The target is the transcription antiterminator LicT from Dorea, and the binder is a nanobody; residues in each are numbered sequentially along the chain shown.

Target sequence: MHIVSAELGNGSNVDVNKITKLINAVLQIVRIHFKIEFNEKSISYERFLTHLKFFATRVFDNTIYQDSMQEIYKVLIEENEYAYSGVRKIVEYIEKQYSYKLTIDERLYLLIHIKRILDEQSE

Starting nanobody, the first working design: EVQLVESGGGLVQPGGSLRLSCAASDYTESIIVIGWYRQAPGKGREFVAAIVRGIDSIYADSVKGRFTISRDNSKNTVYLQMNSLRAEDTAVYYCAALVDGIVLRVYWGQGTQVTVSS

The predicted pose of the binder on its target:
Amino acid sequence: MHIVSAELGNGSNVDVNKITKLINAVLQIVRIHFKIEFNEKSISYERFLTHLKFFATRVFDNTIYQDSMQEIYKVLIEENEYAYSGVRKIVEYIEKQYSYKLTIDERLYLLIHIKRILDEQSE
Amino acid sequence: EVQLVESGGGLVQPGGSLRLSCAASDYTESIIVIGWYRQAPGKGREFVAAIVRGIDSIYADSVKGRFTISRDNSKNTVYLQMNSLRAEDTAVYYCAALVDGIVLRVYWGQGTQVTVSS
Repeated sequence: MHIVSAELGNGSNVDVNKITKLINAVLQIVRIHFKIEFNEKSISYERFLTHLKFFATRVFDNTIYQDSMQEIYKVLIEENEYAYSGVRKIVEYIEKQYSYKLTIDERLYLLIHIKRILDEQSE
Repeated sequence: EVQLVESGGGLVQPGGSLRLSCAASDYTESIIVIGWYRQAPGKGREFVAAIVRGIDSIYADSVKGRFTISRDNSKNTVYLQMNSLRAEDTAVYYCAALVDGIVLRVYWGQGTQVTVSS
């Protein structure tokens, strides 16, 4: 598992270890739940990592954004039940470990990234 | 940065048709959801239809069978064909896109008015 330890935003080093720990936990949940190995050279993996960096920042800053894609999410979870099972495990972990309730849009973004990664596994 | 420009709104009789267009700037490779929302006066914004990359088109129950969303990749344009229009379809229609740039972000157009009236 490749770990990316990097500064976010304006060069702040605050919370890098916490961010890295959260990212690695989420990556482990996906890897173990779906029984896959990531293609760490793929664009989809790099975009997922980048998303997780910004997501982790929000978890530790407690920044809450308004949801805008609820209806898309509702349809997509019904049409992507396998990917959604992984999203549920991530949501449960983050809520328990960090007392952070993911917004609908945050759940949608995880679903989209996971779906893309899973689709690349079967190609 | 993605820019979305809607067109095609107007005044139409009940039972009539309109075709809305949403032109996206040259970033279609980054757009993973593109579609339409609408907002009637005094009401919240309501989902209408969307195209999701790798998945079939999605429609709100209130418009299924009457509205069709389609995409022309050569023009970076998404269309909403609205048939059998009703008074309750009167709203400002907004194009919206979920774009996969450095972060996933939703972009909105300025809206185009659709009025269904006798």

Every structure and every effect described here is the output of a prediction model, and no binding has been measured.

The first mutant carries Asp100Gln and Val106Tyr, both in CDR3. In this mutant, the predicted bond with the target is weaker than in the working design. Before the change, the binder's Asp100 forms salt bridges with the target's Arg47 and Arg116, while Val106 rests against the target's Met69. Gln100 instead hydrogen-bonds to Tyr109 of the target, and Tyr106 reaches Ser68, Met69 and Asp105, with a hydrogen bond to Asp105. The whole pose shifts as well. A likely factor is charge: glutamine is neutral and cannot replace the salt bridges to two arginines. The larger Tyr106 may contribute too, since the two substitutions are not separated. The starting nanobody remains the working design.

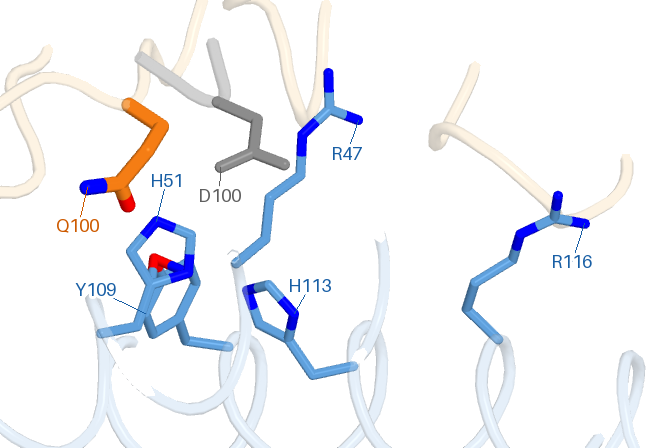
Asp100Gln, with the old side chain in gray, the new one in orange and the target's Arg47, His51, Tyr109, His113 and Arg116 in blue. Here and below, any dashes link polar atoms that lie close in one sampled model; the text counts only contacts that most of the models share.

A change is made at two positions of the binder: Ala50Val in CDR2 and Leu98Asp in CDR3. The predicted outcome for binding is a decline. In the working design, Ala50 sits against the target's Ile72, and Leu98 lies against the ring of its Tyr109. For the mutant, the model does not settle on a trustworthy arrangement, so there are no new contacts to compare. One plausible reason is that Asp98 puts a negative charge where a greasy side chain had been, which costs water contacts without an evident partner. Ala50Val is the gentler substitution on paper, but its share of the decline is unknown. Neither is kept.

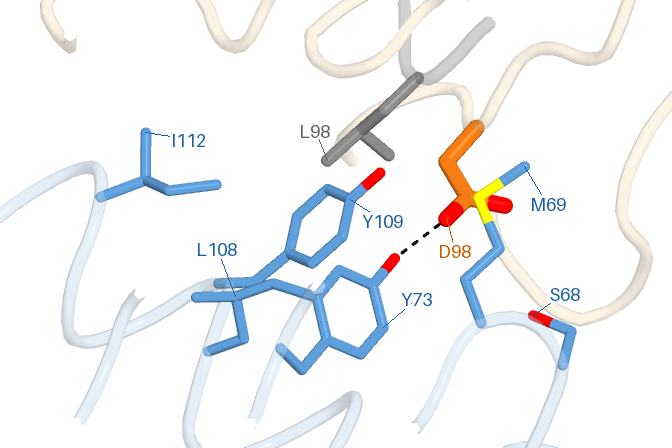
Leu98Asp beside the target's Ser68, Met69, Tyr73, Leu108, Tyr109 and Ile112.

The next mutant combines Ile55Ala in CDR2 with Leu98Ile in CDR3. Seemingly, its affinity for the target is lower than that of the working design, as far as the model can predict. Ile55 normally covers the target's Leu76, and Leu98 again meets Tyr109. Here too the predicted pose is too uncertain to read contacts from. Alanine is much smaller than isoleucine, so lost hydrophobic cover over Leu76 is a reasonable suspect. Leu98Ile keeps the size and greasiness of the side chain and changes only its branching, yet it cannot be cleared, because the two substitutions come together. The working design stays as it was.

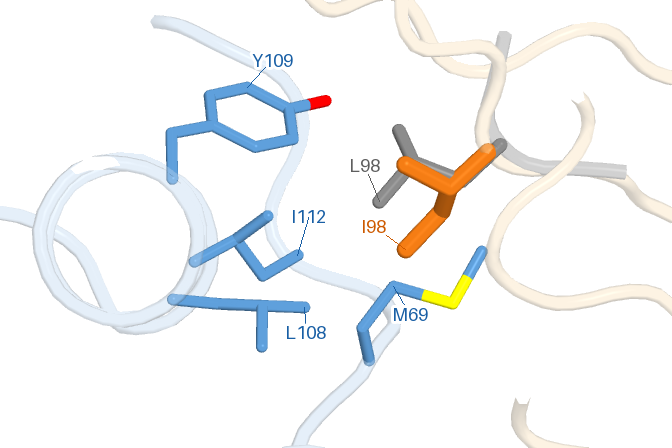
Leu98Ile beside the target's Met69, Leu108, Tyr109 and Ile112.

Val33Ser in CDR1 and Leu98Phe in CDR3 come next. In this mutant, the predicted bond with the target is weaker than in the working design. Val33 has only marginal contact with the target's Ile72, and Ser33 has the same. Phe98, by contrast, extends the old contact with Tyr109 to include Met69 and Leu108. On contacts alone the mutant looks richer, so they do not explain the decline. It is a useful caution: a bigger aromatic side chain can touch more of the target and still not be favored. Both substitutions are dropped.

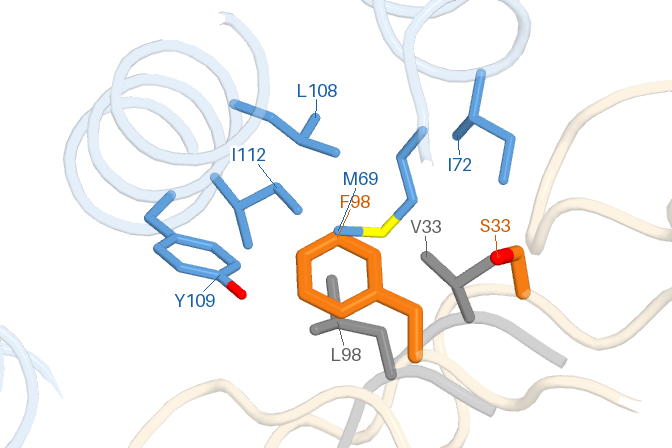
Leu98Phe and Val33Ser beside the target's Met69, Ile72, Leu108, Tyr109 and Ile112.

Two CDR3 residues of the binder now change together: Ile102Pro and Leu104Asn. The predicted outcome for binding is an improvement. Ile102 lies against the target's Phe54, and Pro102 keeps that contact. Leu104 touches Tyr109 and His113; Asn104 keeps Tyr109 but exchanges His113 for Arg58. Elsewhere, Val52 gains Ile112, Ile55 gains Lys115 and Leu98 gains Met69, while Asp100 loses its salt bridge with Arg116. The gain may come from this wider hydrophobic contact, with proline's rigidity perhaps helping to hold the loop, but the pair does not show which substitution matters. Both are carried forward, and the working design now has Pro102 and Asn104.

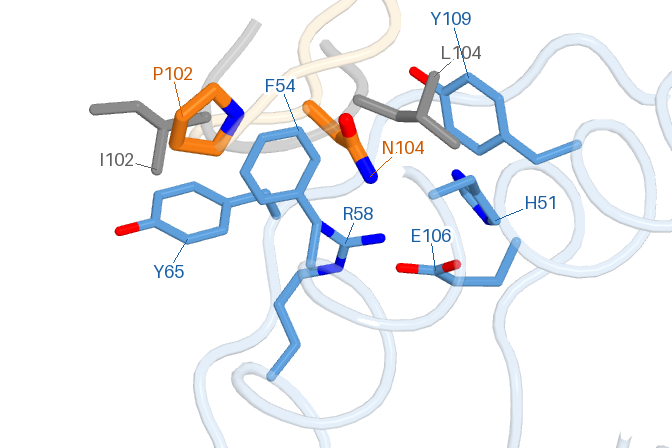
Leu104Asn and Ile102Pro, with the old binder laid onto the new pose, near the target's His51, Phe54, Arg58, Tyr65, Glu106 and Tyr109.

The following mutant has Ile58Val in CDR2 and Pro102Thr in CDR3. Seemingly, its predicted affinity for the target is lower than that of the working design. Ile58 touches the target's Ile72, Val75 and Leu76; the shorter Val58 keeps the last two and loses Ile72. Thr102 still lies against Phe54, but the neighboring Gly101 loses its backbone hydrogen bond to Arg58. Threonine is more flexible in its backbone than proline, which may loosen this part of the loop, though the trimmed side chain at 58 could also be to blame. Ile58 and Pro102 both stay.

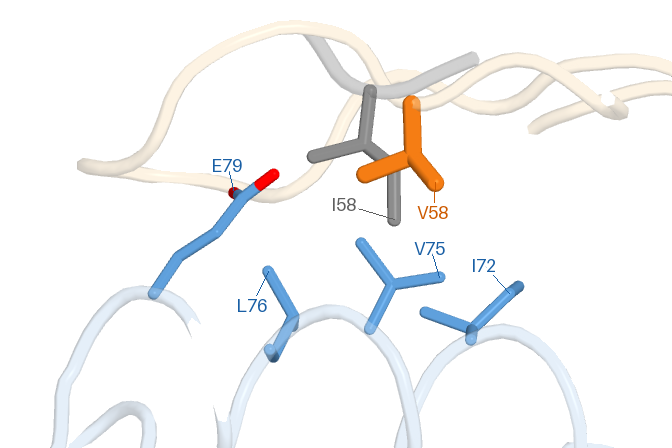
Ile58Val beside the target's Ile72, Val75, Leu76 and Glu79.

Asn104Leu and Val106Thr are introduced together in CDR3. In this mutant, the predicted bond with the target is weaker than in the working design. Asn104 touches Arg58 and Tyr109 of the target; Leu104 keeps Tyr109, gives up Arg58 and lies against Asp105 and Glu106. Thr106 keeps the contact of Val106 with Met69 and adds a hydrogen bond to Asp105. Nearby, the backbone hydrogen bond from Val99 to Tyr109 and the hydrogen bond from Asp100 to His113 disappear. The loss of these polar links may outweigh the one gained. Neither substitution is adopted in this setting.

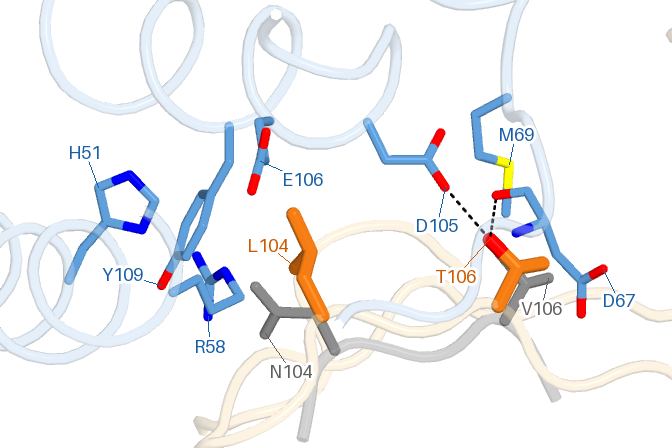
Asn104Leu and Val106Thr near the target's His51, Arg58, Asp67, Met69, Asp105, Glu106 and Tyr109.

A change is made to the binder at Val33Pro in CDR1 and Ile58Arg in CDR2. The predicted outcome for binding is a large decline. Pro33 lies against the target's Ile112, where Val33 had only light contacts. Arg58 forms a salt bridge with Glu79 and still touches Val75, but it abandons Ile72 and Leu76. The backbone hydrogen bond from Val99 to Tyr109 is also lost. It seems that one salt bridge at the edge does not repay the loss of hydrophobic contact, although Val33Pro may share the blame. The working design is unchanged.

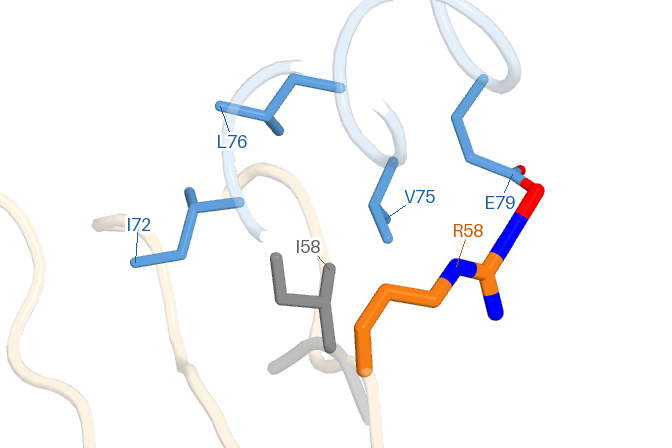
Ile58Arg beside the target's Ile72, Val75, Leu76 and Glu79.

Arg53Asn and Ile58Glu, both in CDR2, make up the next mutant. Seemingly, its predicted affinity for the target is lower than that of the working design. Arg53 sits near the target's Arg47, a like charge, and Asn53 removes that tension, hydrogen-bonding through its side chain to the backbone of Ile112 and touching Arg116. Glu58, however, keeps only Leu76 of its three hydrophobic neighbors and comes close to the like charge of Glu79. Asp56 gains a salt bridge with Lys115, while Ile55 loses both Leu76 and Lys115. The likeliest cost is the charged side chain at 58, in a greasy patch beside an acidic residue. Both substitutions are set aside.

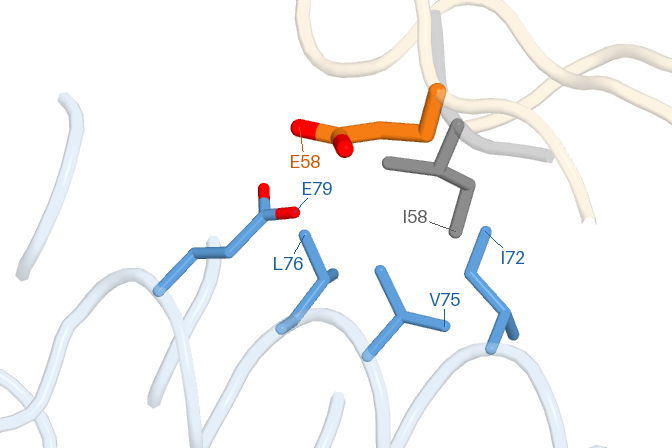
Ile58Glu beside the target's Ile72, Val75, Leu76 and Glu79.

Next come Val99Lys and Gly101Asp in CDR3. In this mutant, the predicted bond with the target is weaker than in the working design. Position 99 meets the target through its backbone, which hydrogen-bonds to Tyr109, and Lys99 preserves that link. Gly101 likewise uses its backbone, bonding to Arg58, but Asp101 has no lasting contact with the target. Losing this hydrogen bond may account for the decline; glycine adopts backbone shapes that other residues find difficult. Val99 and Gly101 are retained.

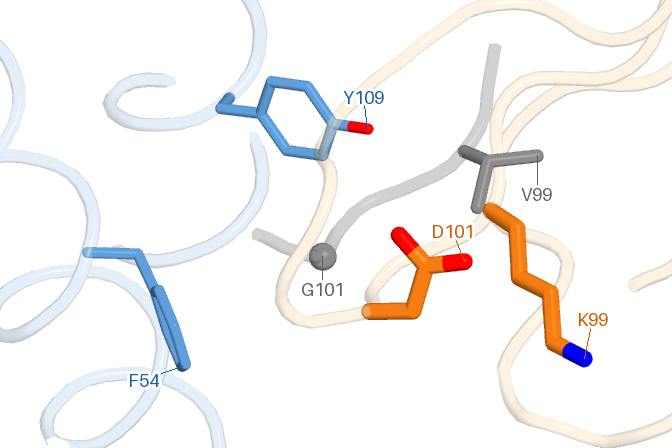
Val99Lys and Gly101Asp near the target's Phe54 and Tyr109.

The binder is now given Gly101Asp with a different partner, Pro102Leu. The predicted outcome for binding is a decline. This time Asp101 does keep the backbone hydrogen bond to Arg58. Leu102 holds on to Phe54, adds Thr57 and makes a backbone hydrogen bond of its own to Arg58. The only contact lost is that between the binder's Val103 and the target's Tyr65. The contacts therefore give no clear reason for the result, and a strained or more mobile loop is only a possibility. Gly101 and Pro102 remain.

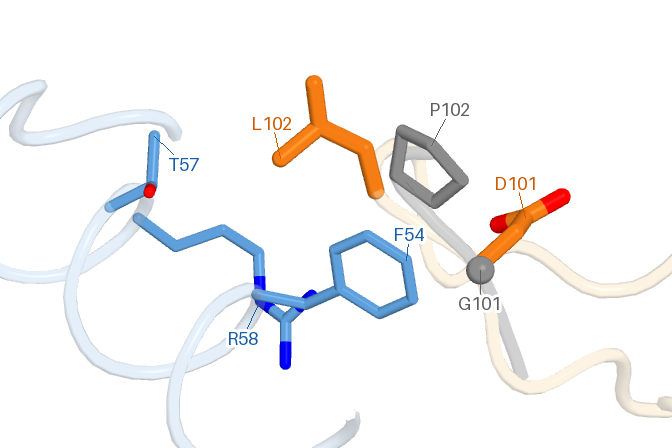
Pro102Leu and Gly101Asp near the target's Phe54, Thr57 and Arg58.

The next mutant pairs Ile55Phe in CDR2 with Val106Thr in CDR3. Seemingly, its predicted affinity for the target is higher than that of the working design. Ile55 touches Leu76 and Lys115; Phe55 keeps both and spreads onto Asn80, Leu111 and Ile112. Thr106 trades the contact with Met69 for Ser68, to which it also hydrogen-bonds. There are costs: Leu98 loses Leu108, Gly101 loses its backbone hydrogen bond to Arg58, and Arg53 comes near the like charge of Arg116. The broad, flat phenylalanine ring probably contributes by covering more hydrophobic surface, but Thr106 may help as well. Both are carried forward, so the working design now has Phe55, Pro102, Asn104 and Thr106.

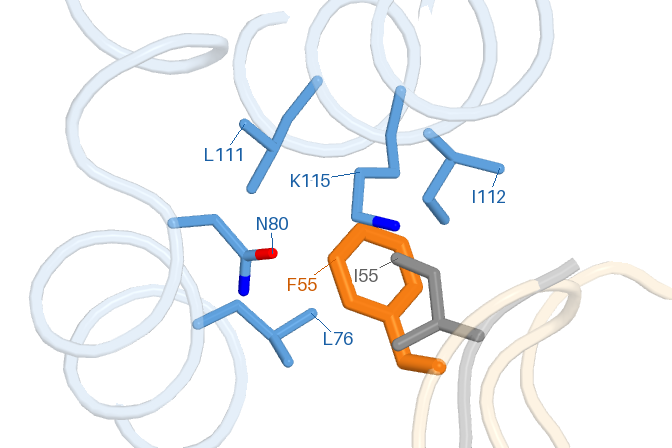
Ile55Phe among the target's Leu76, Asn80, Leu111, Ile112 and Lys115.

Ile58Val and Asn104Leu, each seen before with another partner, are now combined. In this mutant, the predicted bond with the target is stronger than in the working design. Val58 keeps the contacts of Ile58 with Val75 and Leu76. Asn104 touches Arg58, Tyr65 and Tyr109; Leu104 gives up Tyr65 but gains Asp105 and Glu106. Asp100 gains a hydrogen bond to Tyr109, and Gly101 regains its backbone bond to Arg58, while Leu98 loses Tyr109 and Val99 its backbone bond to the same residue. Leucine's extra hydrophobic contact with Tyr109 may help, but the pair leaves this open. Both substitutions enter the working design, a reminder that the value of a residue depends on its surroundings.

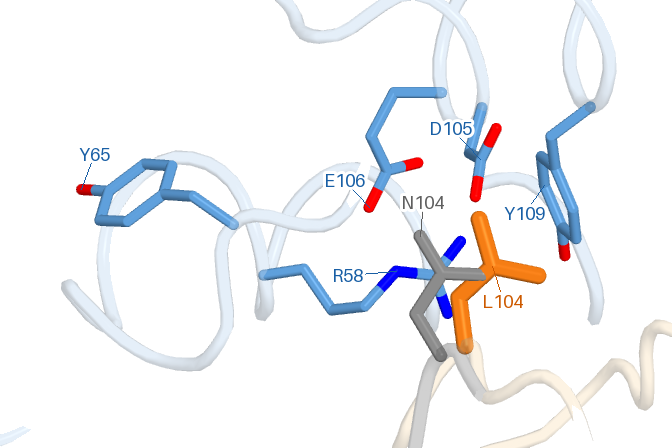
Asn104Leu beside the target's Arg58, Tyr65, Asp105, Glu106 and Tyr109.

A change is made to the binder at Ile31Thr in CDR1 and Asp100Gly in CDR3. The predicted outcome for binding is essentially no change. Residue 31 has no lasting contact with the target in either form. Asp100 hydrogen-bonds to His51, Tyr109 and His113, whereas Gly100, with no side chain, only grazes Tyr109. Leu104 also loses Arg58. In return, Leu98 reaches Asp105, and Pro102 gains a backbone hydrogen bond to Arg58. These gains may offset the losses. With no advantage predicted, neither substitution is carried forward.

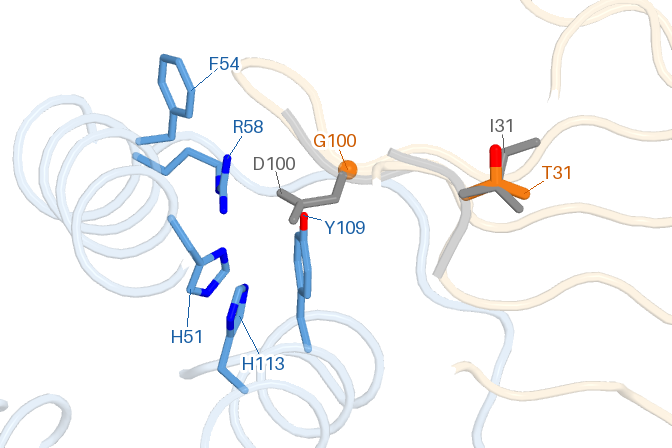
Asp100Gly and Ile31Thr near the target's His51, Phe54, Arg58, Tyr109 and His113.

Asp56Gly in CDR2 is then joined to the same Asp100Gly. Seemingly, this mutant's predicted affinity for the target is about the same as that of the working design. Asp56 has only a faint contact with Leu76, and Gly56 has none. Gly100 again gives up the three hydrogen bonds, and again Leu98 gains Asp105 and Pro102 gains its backbone bond to Arg58. Leu104 loses Arg58, and Thr106 loses Met69. As before, the new contacts may compensate for the missing ones. The working design stands.

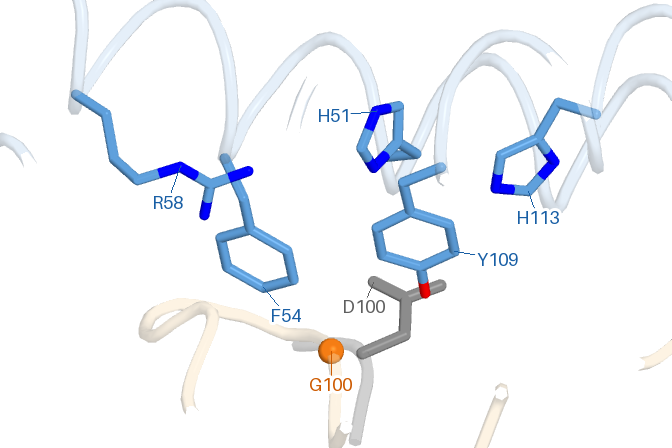
Asp100Gly beside the target's His51, Phe54, Arg58, Tyr109 and His113.

The overall best is therefore the design with Ile55Phe, Ile58Val, Ile102Pro and Val106Thr; position 104 has returned to its original leucine. Its predicted binding is far better than that of the starting nanobody.

Final sequence: EVQLVESGGGLVQPGGSLRLSCAASDYTESIIVIGWYRQAPGKGREFVAAIVRGFDSVYADSVKGRFTISRDNSKNTVYLQMNSLRAEDTAVYYCAALVDGPVLRTYWGQGTQVTVSS

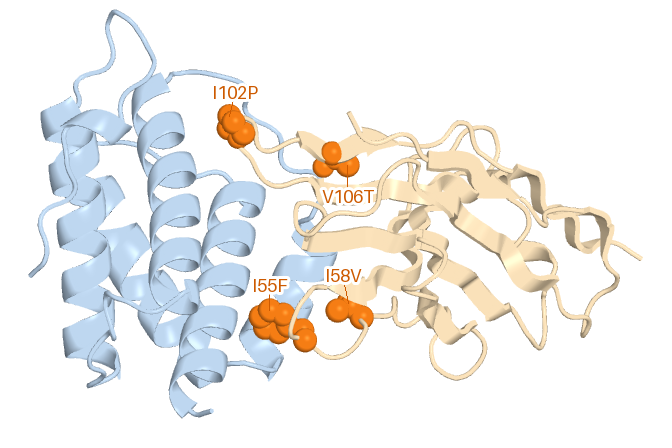
The whole final complex, with the target in pale blue, the binder in pale orange and the side chains that differ from the start as orange spheres.

What this target wants, as far as the predictions show, is a binder with a greasy CDR2 and a well-shaped CDR3. At position 55, they favor a large hydrophobic side chain, ideally phenylalanine, over the target's Leu76, Leu111 and Ile112; the mutant with alanine there does worse. Position 58 suits a branched aliphatic residue, valine or isoleucine, against Val75 and Leu76, and both mutants with a charge there decline. At 98, leucine is the safest choice, since aspartate, isoleucine and phenylalanine all appear in weaker mutants, though never alone. Position 102 favors proline against Phe54, with threonine and leucine both faring worse in pairs. Gly101 is best left alone, as aspartate accompanies a decline twice.

Some positions depend on context. Leucine and asparagine at 104 each appear in a successful design, as do valine and threonine at 106, near Ser68 and Met69; tyrosine at 106 belongs to a weaker pair. Asp100 makes several hydrogen bonds in the final design, yet glycine there, with either partner, is predicted to cost little. Positions 31 and 56 also appear tolerant. The things to avoid are charges in the greasy patch around 58, a small side chain at 55, and the assumption that more contacts always mean a better binder. Because the substitutions were tested in pairs, these preferences are best read as leads rather than as proven effects of single residues.